The target is 3-dehydroquinate dehydratase from Caulobacter sp.

Target sequence: MVKPIHVLSGPNLNLLGTREPEIYGKDTLDDVRARCKARAAVRGLSVVFRQSNHEGALIDWVQEARTEACALVINPAGYGHTSIALLDALKTLNIPVIECHLSNPAAREDFRRHTYVSLAATGIVSGFGAASYELAIEAAAGLVGAN

Starting nanobody, numbered sequentially along the chain: QVQLQESGGGLVQAGGSLRLSCAASGSVTIDDAMGWYRQAPGKEREFVAGIILDRYIYYADSVKGRFTISRDNAKNTVYLQMNSLKPEDTAVYYCAVLKSIYDDGGDYVERSKFYWGQGTQVTVSS

Computed backbone of the complex, before any changes:
Amino acid sequence: MVKPIHVLSGPNLNLLGTREPEIYGKDTLDDVRARCKARAAVRGLSVVFRQSNHEGALIDWVQEARTEACALVINPAGYGHTSIALLDALKTLNIPVIECHLSNPAAREDFRRHTYVSLAATGIVSGFGAASYELAIEAAAGLVGAN
Amino acid sequence: QVQLQESGGGLVQAGGSLRLSCAASGSVTIDDAMGWYRQAPGKEREFVAGIILDRYIYYADSVKGRFTISRDNAKNTVYLQMNSLKPEDTAVYYCAVLKSIYDDGGDYVERSKFYWGQGTQVTVSS
Repeated sequence: MVKPIHVLSGPNLNLLGTREPEIYGKDTLDDVRARCKARAAVRGLSVVFRQSNHEGALIDWVQEARTEACALVINPAGYGHTSIALLDALKTLNIPVIECHLSNPAAREDFRRHTYVSLAATGIVSGFGAASYELAIEAAAGLVGAN
Repeated sequence: QVQLQESGGGLVQAGGSLRLSCAASGSVTIDDAMGWYRQAPGKEREFVAGIILDRYIYYADSVKGRFTISRDNAKNTVYLQMNSLKPEDTAVYYCAVLKSIYDDGGDYVERSKFYWGQGTQVTVSS
């Protein structure tokens, strides 16, 4: 039985689609979920999709992924810039970790250009709106050898 | 629980058409993805087409432009119209539902579970 891809979304992403659509696009979190599920299903994989505003929940879910996921896709949102604790949790993983962002951090404020999560990520996909998640799913599926 | 019943398979000559149907029993909503997979003898099951939220539609490259997926939510039924059939389309076609299961809590948590039909044989003769 092939383990699912786990997809984690950090704070404020539950407001996607209504907040700053010129930056983050018009897709809602449910639209992102549906696109992730469909993209993974094309590769024969299922998805566990989670979002929290709480750092501790994200950390607990990273710990769960250690045994329950074949790969992790994570959009850490603001915690990517501030959370050593999330970085430390990600460093315990032995599965592919794809960091993704809806916008391009390098084109934003200086404090957004540095993310701790990137130190643990296998790769990064950013700047394509909701498609960043789909491209991250494709990358994860390729790394685990899914067809 | 979700149970799936495929119909519409059969034998057809190359260049012909078939329409597959899959009726789902149980609770299936627009949030649940529905689709078709196929398995030829000696090969792995492969994705053919899928639909979710009545607007995200995906096809395998090998069937694009020839196959059309559609969904009737009132009947909980998904269809696959297969045109311009080729011998390499010969396979058992499986209906699938990827059901969304949401956790009861303060955070957004969704898990997916596959349910499979029994399959219907499609044979395309040269």

All structures and changes in binding were predicted computationally, and none was measured.

## Mutant 1: position 102

The starting nanobody served as the parent, the best design so far. Its CDR3 tyrosine 102, which hydrogen-bonded to and lay against target Arg33, was changed to phenylalanine. With this mutation in place, predicted binding was about the same. The ring still met Arg33, suggesting that the hydroxyl was dispensable. The parent was kept.

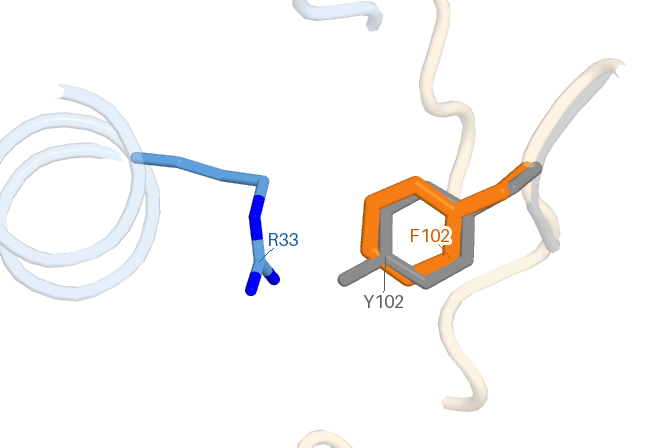
Tyrosine 102 to phenylalanine beside target Arg33, with the old side chain gray, the new one orange and the target blue. Throughout, dashed lines are the polar contacts of just the one model drawn; the text follows the consensus of the predictions, so the two can differ.

## Mutant 2: position 31

Binder aspartate 31 in CDR1, salt-bridged to target Arg33, became glutamine. Compared with the parent, this was predicted to roughly preserve affinity. Glutamine hydrogen-bonded to Arg33, apparently an adequate substitute for the charge pair. It was not retained.

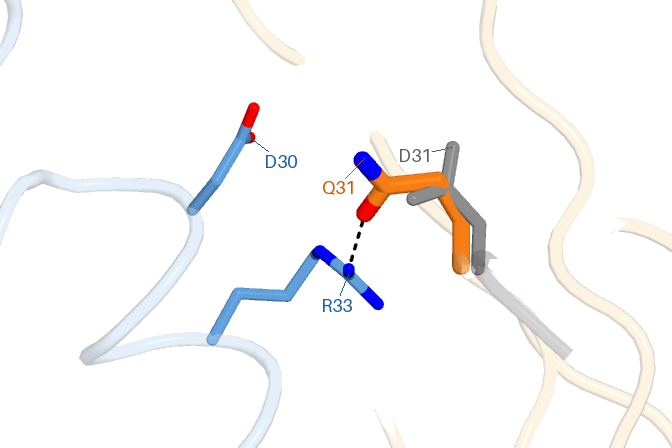
Aspartate 31 to glutamine, with target Asp30 and Arg33.

## Mutant 3: positions 56, 108 and 114

The mutations were tyrosine 56 to phenylalanine, tyrosine 108 to glutamine and phenylalanine 114 to tyrosine. CDR2's Tyr56 had touched target Asp31, Ala34 and Arg35. In CDR3, Tyr108 had contacted target Leu29, Asp30, Arg33, Phe49 and Gln51, and Phe114 target Ala41, Leu45 and Ser46. Of the two designs, the parent was the better predicted binder. The mutant could not be placed reliably, leaving the cause unresolved.

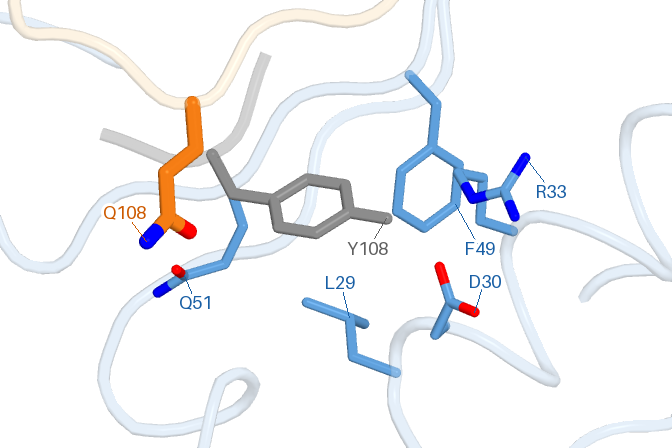
Tyrosine 108 to glutamine, with target Leu29, Asp30, Arg33, Phe49 and Gln51.

## Mutant 4: positions 52, 107 and 110

Isoleucine 52 (CDR2) went to lysine, aspartate 107 to lysine and glutamate 110 to aspartate (both CDR3). Ile52 had touched target Ala34, and Asp107 target Ser52 and Trp61. Glu110 had contacted target Arg33, salt-bridged Lys37 and paired backbones with Phe49. These mutations probably left the binder holding far less tightly, according to the prediction. No dependable pose emerged, though adding lysines near an already basic patch may have contributed.

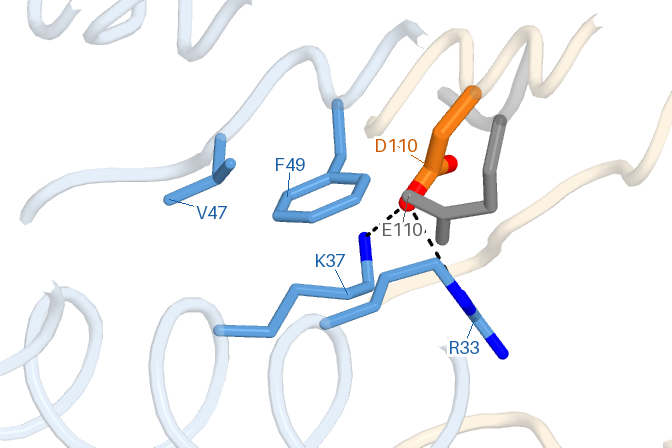
Glutamate 110 to aspartate, with target Arg33, Lys37, Val47 and Phe49.

## Mutant 5: positions 100, 108 and 110

This mutant combined serine 100 to glycine, tyrosine 108 to isoleucine and glutamate 110 to arginine. CDR3's Ser100 had hydrogen-bonded to target Arg33 and Lys37, both also touched by Glu110, while Tyr108 reached from target Leu29 to Gln51. Versus the parent, this was a far weaker predicted binder. Its placement was uncertain. Arg110 might have repelled the basic pair, but no mutation was tested alone here.

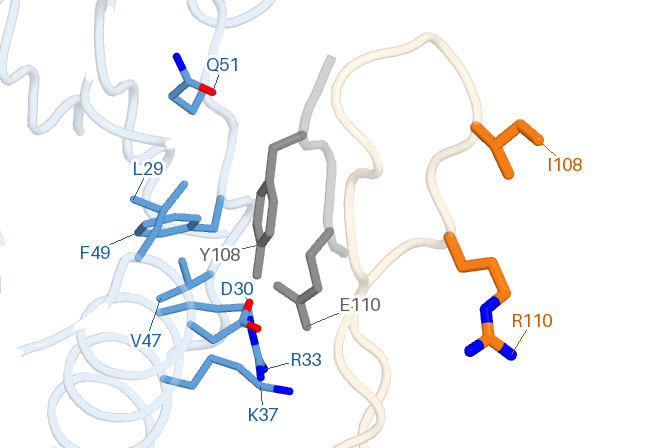
Tyrosine 108 to isoleucine and glutamate 110 to arginine, overlaid on the parent's pose, with target Leu29, Asp30, Arg33, Lys37, Val47, Phe49 and Gln51.

## Mutant 6: position 111

Arginine 111 in CDR3 became proline. It had rested on target Val48 and salt-bridged Glu64, close to the like-charged Arg50. With proline in place, predicted binding was much worse, and no pose was trustworthy. Besides removing the salt bridge, proline may have distorted the backbone beside binder residue 110, which paired with a target strand.

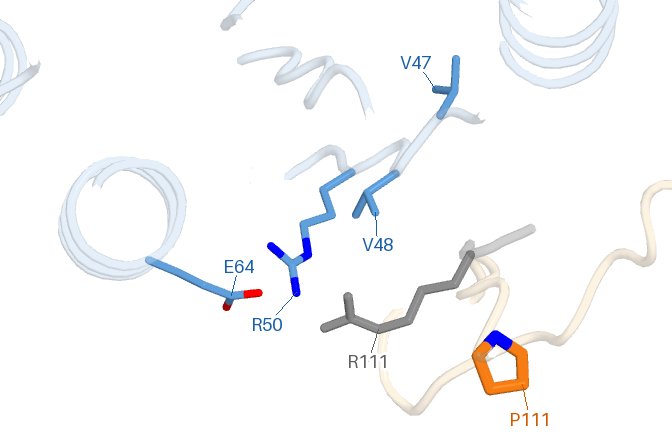
Arginine 111 to proline, overlaid on the parent's pose, with target Val47, Val48, Arg50 and Glu64.

## Mutant 7: position 52

Binder isoleucine 52, lying against the target helix at Ala34, became leucine. Compared with the parent, this was predicted to enhance affinity. Leucine kept that contact, while binder Leu53 lost it and binder Leu98 gained target Ser46. The different branching may have seated the nanobody better, though the contacts offered no clear explanation. This mutant became the parent.

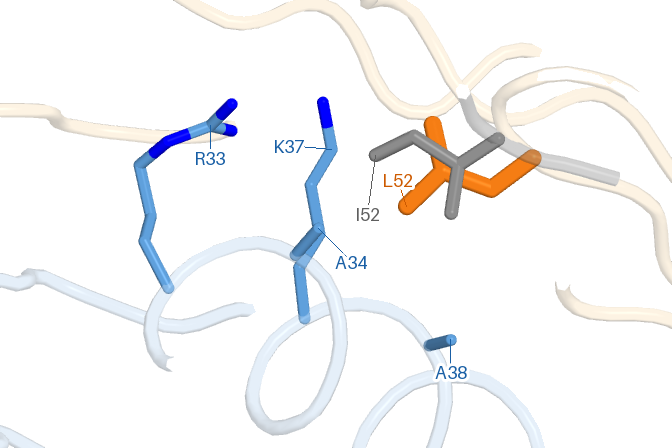
Isoleucine 52 to leucine, with target Arg33, Ala34, Lys37 and Ala38.

## Mutant 8: position 98

Leucine 98 in CDR3, which touched target Lys37 and Ser46, became phenylalanine. Of the two, the parent was by far the better predicted binder. The mutant found no convincing pose, perhaps because a rigid ring was too bulky for this space.

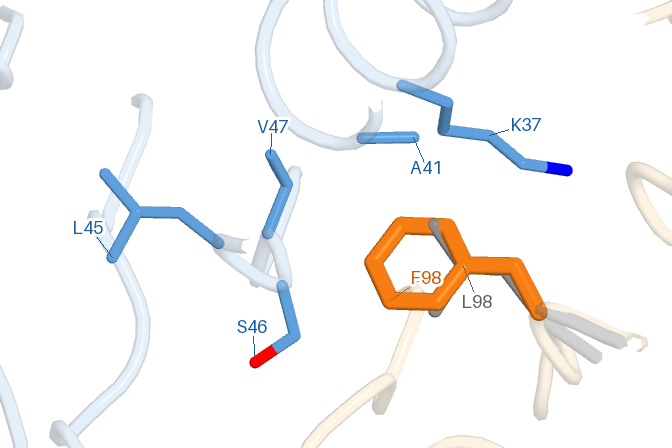
Leucine 98 to phenylalanine, with target Lys37, Ala41, Leu45, Ser46 and Val47.

## Mutant 9: position 33

Binder alanine 33 in CDR1, which only grazed target Lys37, became phenylalanine. In the model, this probably left the nanobody binding more tightly. The ring covered target Ala38 and Ala41, and binder Asp31 gained a salt bridge to target Lys37, although some CDR3 contacts loosened. Small alanines leave room on a helix face, which the ring likely filled. This mutant became the parent.

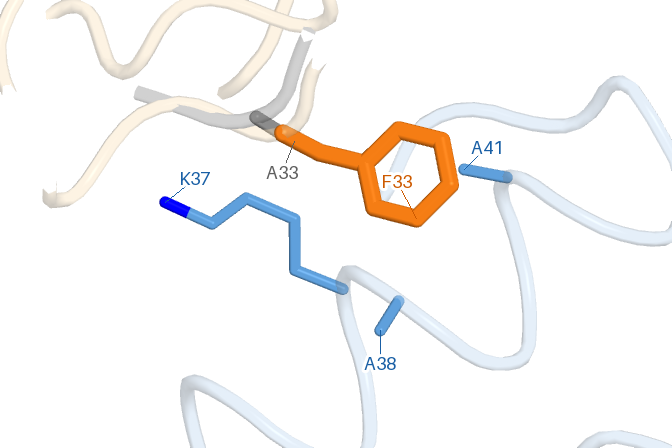
Alanine 33 to phenylalanine, with target Lys37, Ala38 and Ala41.

## Mutant 10: position 56

Binder tyrosine 56, resting on target Ala34 and Arg35, became arginine. Versus the parent, the mutant was predicted to be the weaker binder. Arg56 lost Ala34 and brought its positive charge beside Arg35, and neighboring binder Arg55 lost its salt bridge to target Asp31. Charge repulsion was a likely contributor.

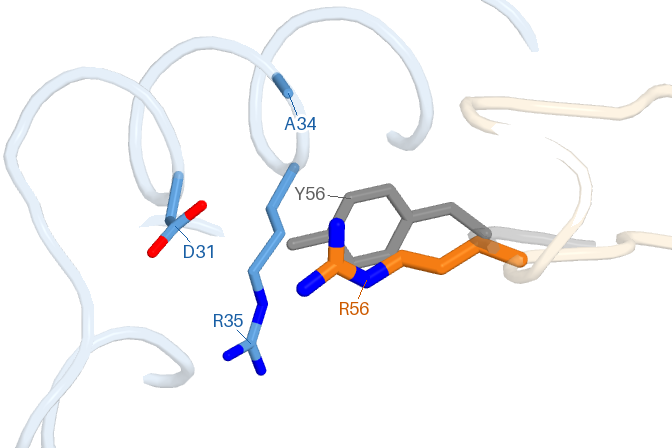
Tyrosine 56 to arginine, with target Asp31, Ala34 and Arg35.

## Mutant 11: position 108

Binder tyrosine 108 became glutamate. In this parent's model it merely brushed target Arg50, unlike its extensive contacts earlier. With glutamate in place, predicted binding was about the same. A salt bridge to Arg50 formed, possibly offset by the loss of binder Tyr102's hydrogen bond to target Arg33. The parent stayed.

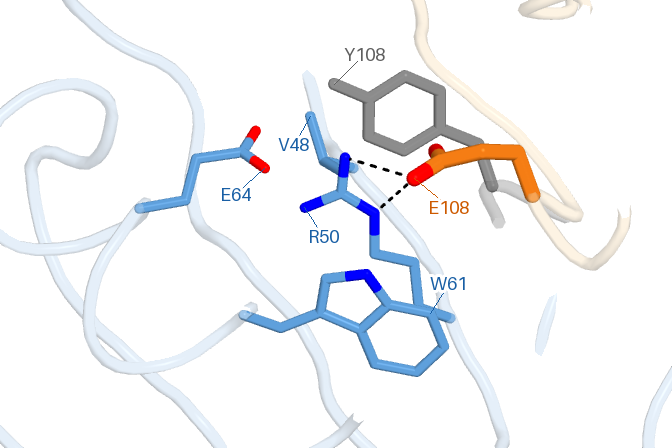
Tyrosine 108 to glutamate, with target Val48, Arg50, Trp61 and Glu64.

## Mutant 12: positions 56, 102 and 110

The mutations were tyrosine 56 to alanine, tyrosine 102 to histidine and glutamate 110 to alanine. Tyr56 had touched target Ala34 and Arg35, Tyr102 had hydrogen-bonded to target Arg33, and Glu110 had salt-bridged Arg33 and Lys37. Compared with the parent, the combination was predicted to reduce affinity greatly. Ala56 lost steady contact, His102 hardly reached Arg33, and Ala110 kept only the backbone pairing with target Phe49. The combined loss of side-chain contact probably explained the drop.

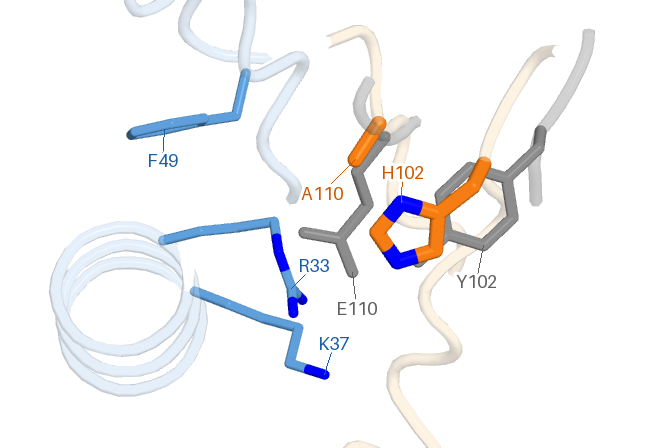
Glutamate 110 to alanine and tyrosine 102 to histidine, with target Arg33, Lys37 and Phe49.

## Mutant 13: positions 102, 103 and 110

Here tyrosine 102 went to phenylalanine, aspartate 103 to glutamate and glutamate 110 to methionine. Tyr102 had bonded to target Arg33, Glu110 to Arg33 and Lys37, and Asp103 had no lasting target contact. Of the two designs, the mutant was by far the better predicted binder, and it became the parent.

Phe102 lay against Arg33, Met110 lay against Arg33 and Lys37, and Glu103 remained free. Binder Asp107 and Val109 regained packing against target Ser52 and Trp61, respectively. Arginine and lysine have long hydrocarbon stems, and covering them may have been worth more than exposed salt bridges. No mutation could be credited individually, although Phe102 alone had been neutral earlier.

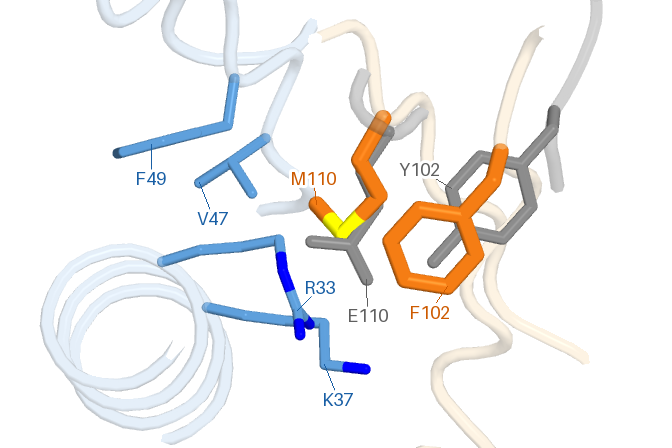
Glutamate 110 to methionine and tyrosine 102 to phenylalanine, with target Arg33, Lys37, Val47 and Phe49.

## Mutant 14: positions 100, 107 and 110

This mutant carried serine 100 to phenylalanine, aspartate 107 to glutamate and methionine 110 to glutamate. Ser100 had hydrogen-bonded to target Lys37, Asp107 had contacted target Ser52 and Trp61, and Met110 had covered target Arg33 and Lys37. As modelled, these mutations probably left binding far less tight. Phe100 touched Lys37 without a hydrogen bond, Glu107 kept both partners, and Glu110 salt-bridged Arg33 but lost Lys37. This fitted a preference for methionine without proving it.

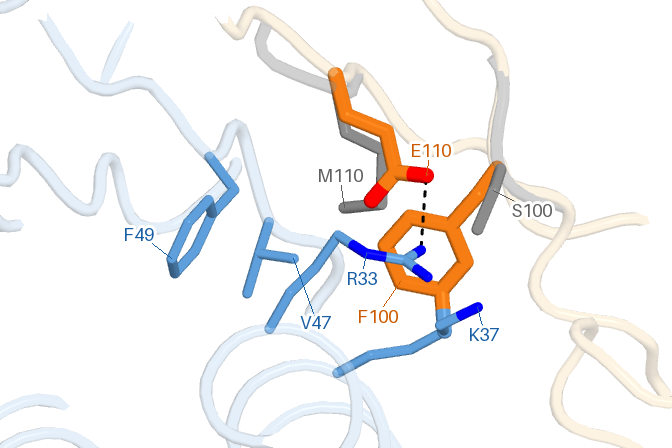
Methionine 110 to glutamate and serine 100 to phenylalanine, with target Arg33, Lys37, Val47 and Phe49.

## Mutant 15: position 110

Binder methionine 110, spanning target Arg33 and Lys37, became leucine. Versus the parent, this was the weaker predicted binder. Leucine touched target Arg33 and Phe49 but missed Lys37, and some CDR2 contacts disappeared. Hydrophobicity alone seemed insufficient, and methionine's flexible reach probably mattered.

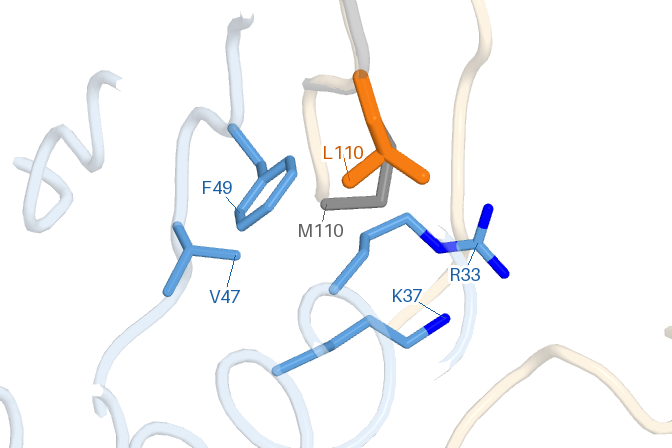
Methionine 110 to leucine, with target Arg33, Lys37, Val47 and Phe49.

## Mutant 16: position 100

Binder serine 100, hydrogen-bonded to target Lys37, became glycine. With glycine in place, predicted binding was essentially unchanged. It scarcely reached Lys37, so that hydrogen bond apparently contributed little. Serine was kept.

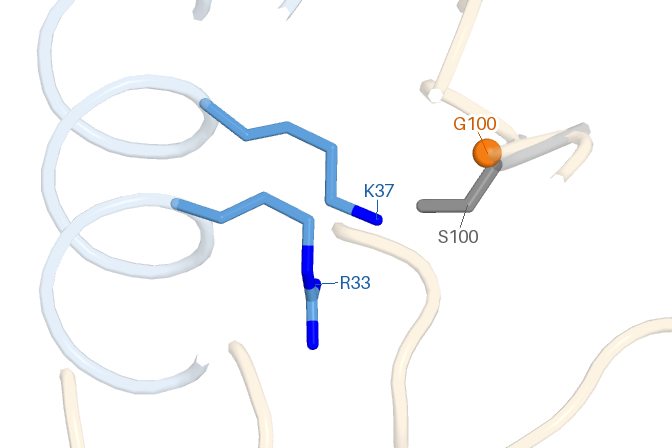
Serine 100 to glycine, with target Arg33 and Lys37.

## Mutant 17: positions 33, 107 and 111

The mutations were phenylalanine 33 to leucine, aspartate 107 to phenylalanine and arginine 111 to tryptophan. Phe33 had covered target Ala38 and Ala41, Asp107 target Ser52 and Trp61, and Arg111 had touched target Val48 and Glu64. Compared with the parent, the set was predicted to reduce affinity. Phe107 added target His54 and Ala57 but lost the Ser52 hydrogen bond, Leu33 lost Ala41, and Trp111 lost the Glu64 salt bridge. Together, the losses apparently outweighed the added packing.

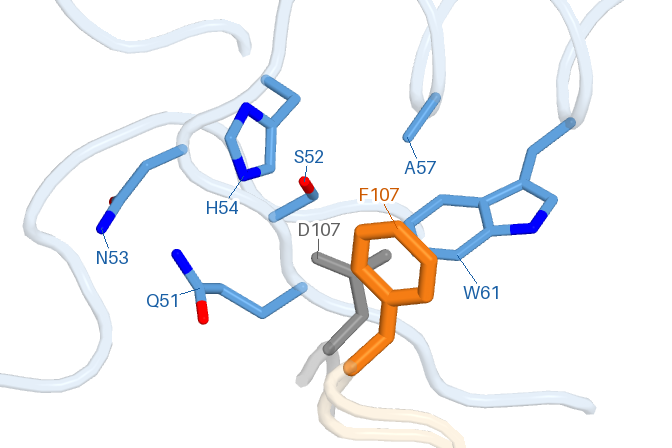
Aspartate 107 to phenylalanine, with target Gln51, Ser52, Asn53, His54, Ala57 and Trp61.

## What the predictions favored

Mutant 13 was the best design, carrying Phe33, Leu52, Phe102, Glu103 and Met110. Its interface was confidently modelled, and it was predicted to bind far better than the starting nanobody.

Final sequence: QVQLQESGGGLVQAGGSLRLSCAASGSVTIDDFMGWYRQAPGKEREFVAGILLDRYIYYADSVKGRFTISRDNAKNTVYLQMNSLKPEDTAVYYCAVLKSIFEDGGDYVMRSKFYWGQGTQVTVSS

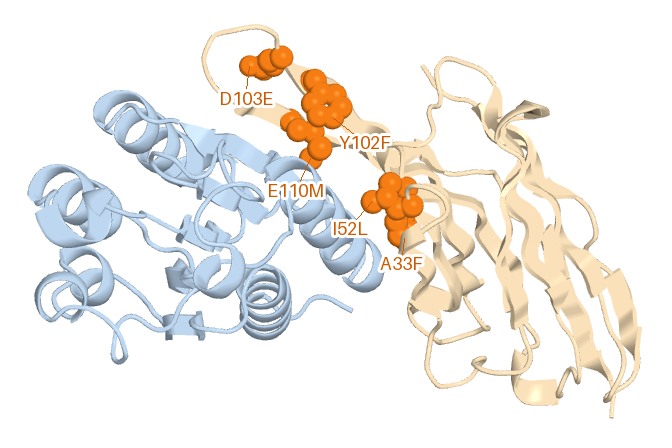
The final complex, with the target pale blue, the binder pale orange and the mutated side chains as orange spheres.

Along the target helix from Arg33 to Val42, the predictions favored well-fitted nonpolar contact: an aromatic ring at binder position 33, leucines at 52 and 98, and flexible methionine at 110 across target Arg33 and Lys37. The best design also kept tyrosines at 56 and 58 on this helix.

Along the adjoining target strand, binder residues 108, 110 and 112 paired backbones with Gln51, Phe49 and Val47. Binder Asp107 and Arg111 supplied polar partners for target Ser52 and Glu64. Binder positions 31, 100, 102 and 108 each tolerated a substitution, although Tyr108's placement varied between models.

The predictions argued against proline at binder position 111, phenylalanine at 98, arginine at 56 and leucine in place of Met110. Less certainly, because the mutations came in groups, they discouraged adding positive charge near target Arg33 and Lys37 or trimming several contacting side chains at once.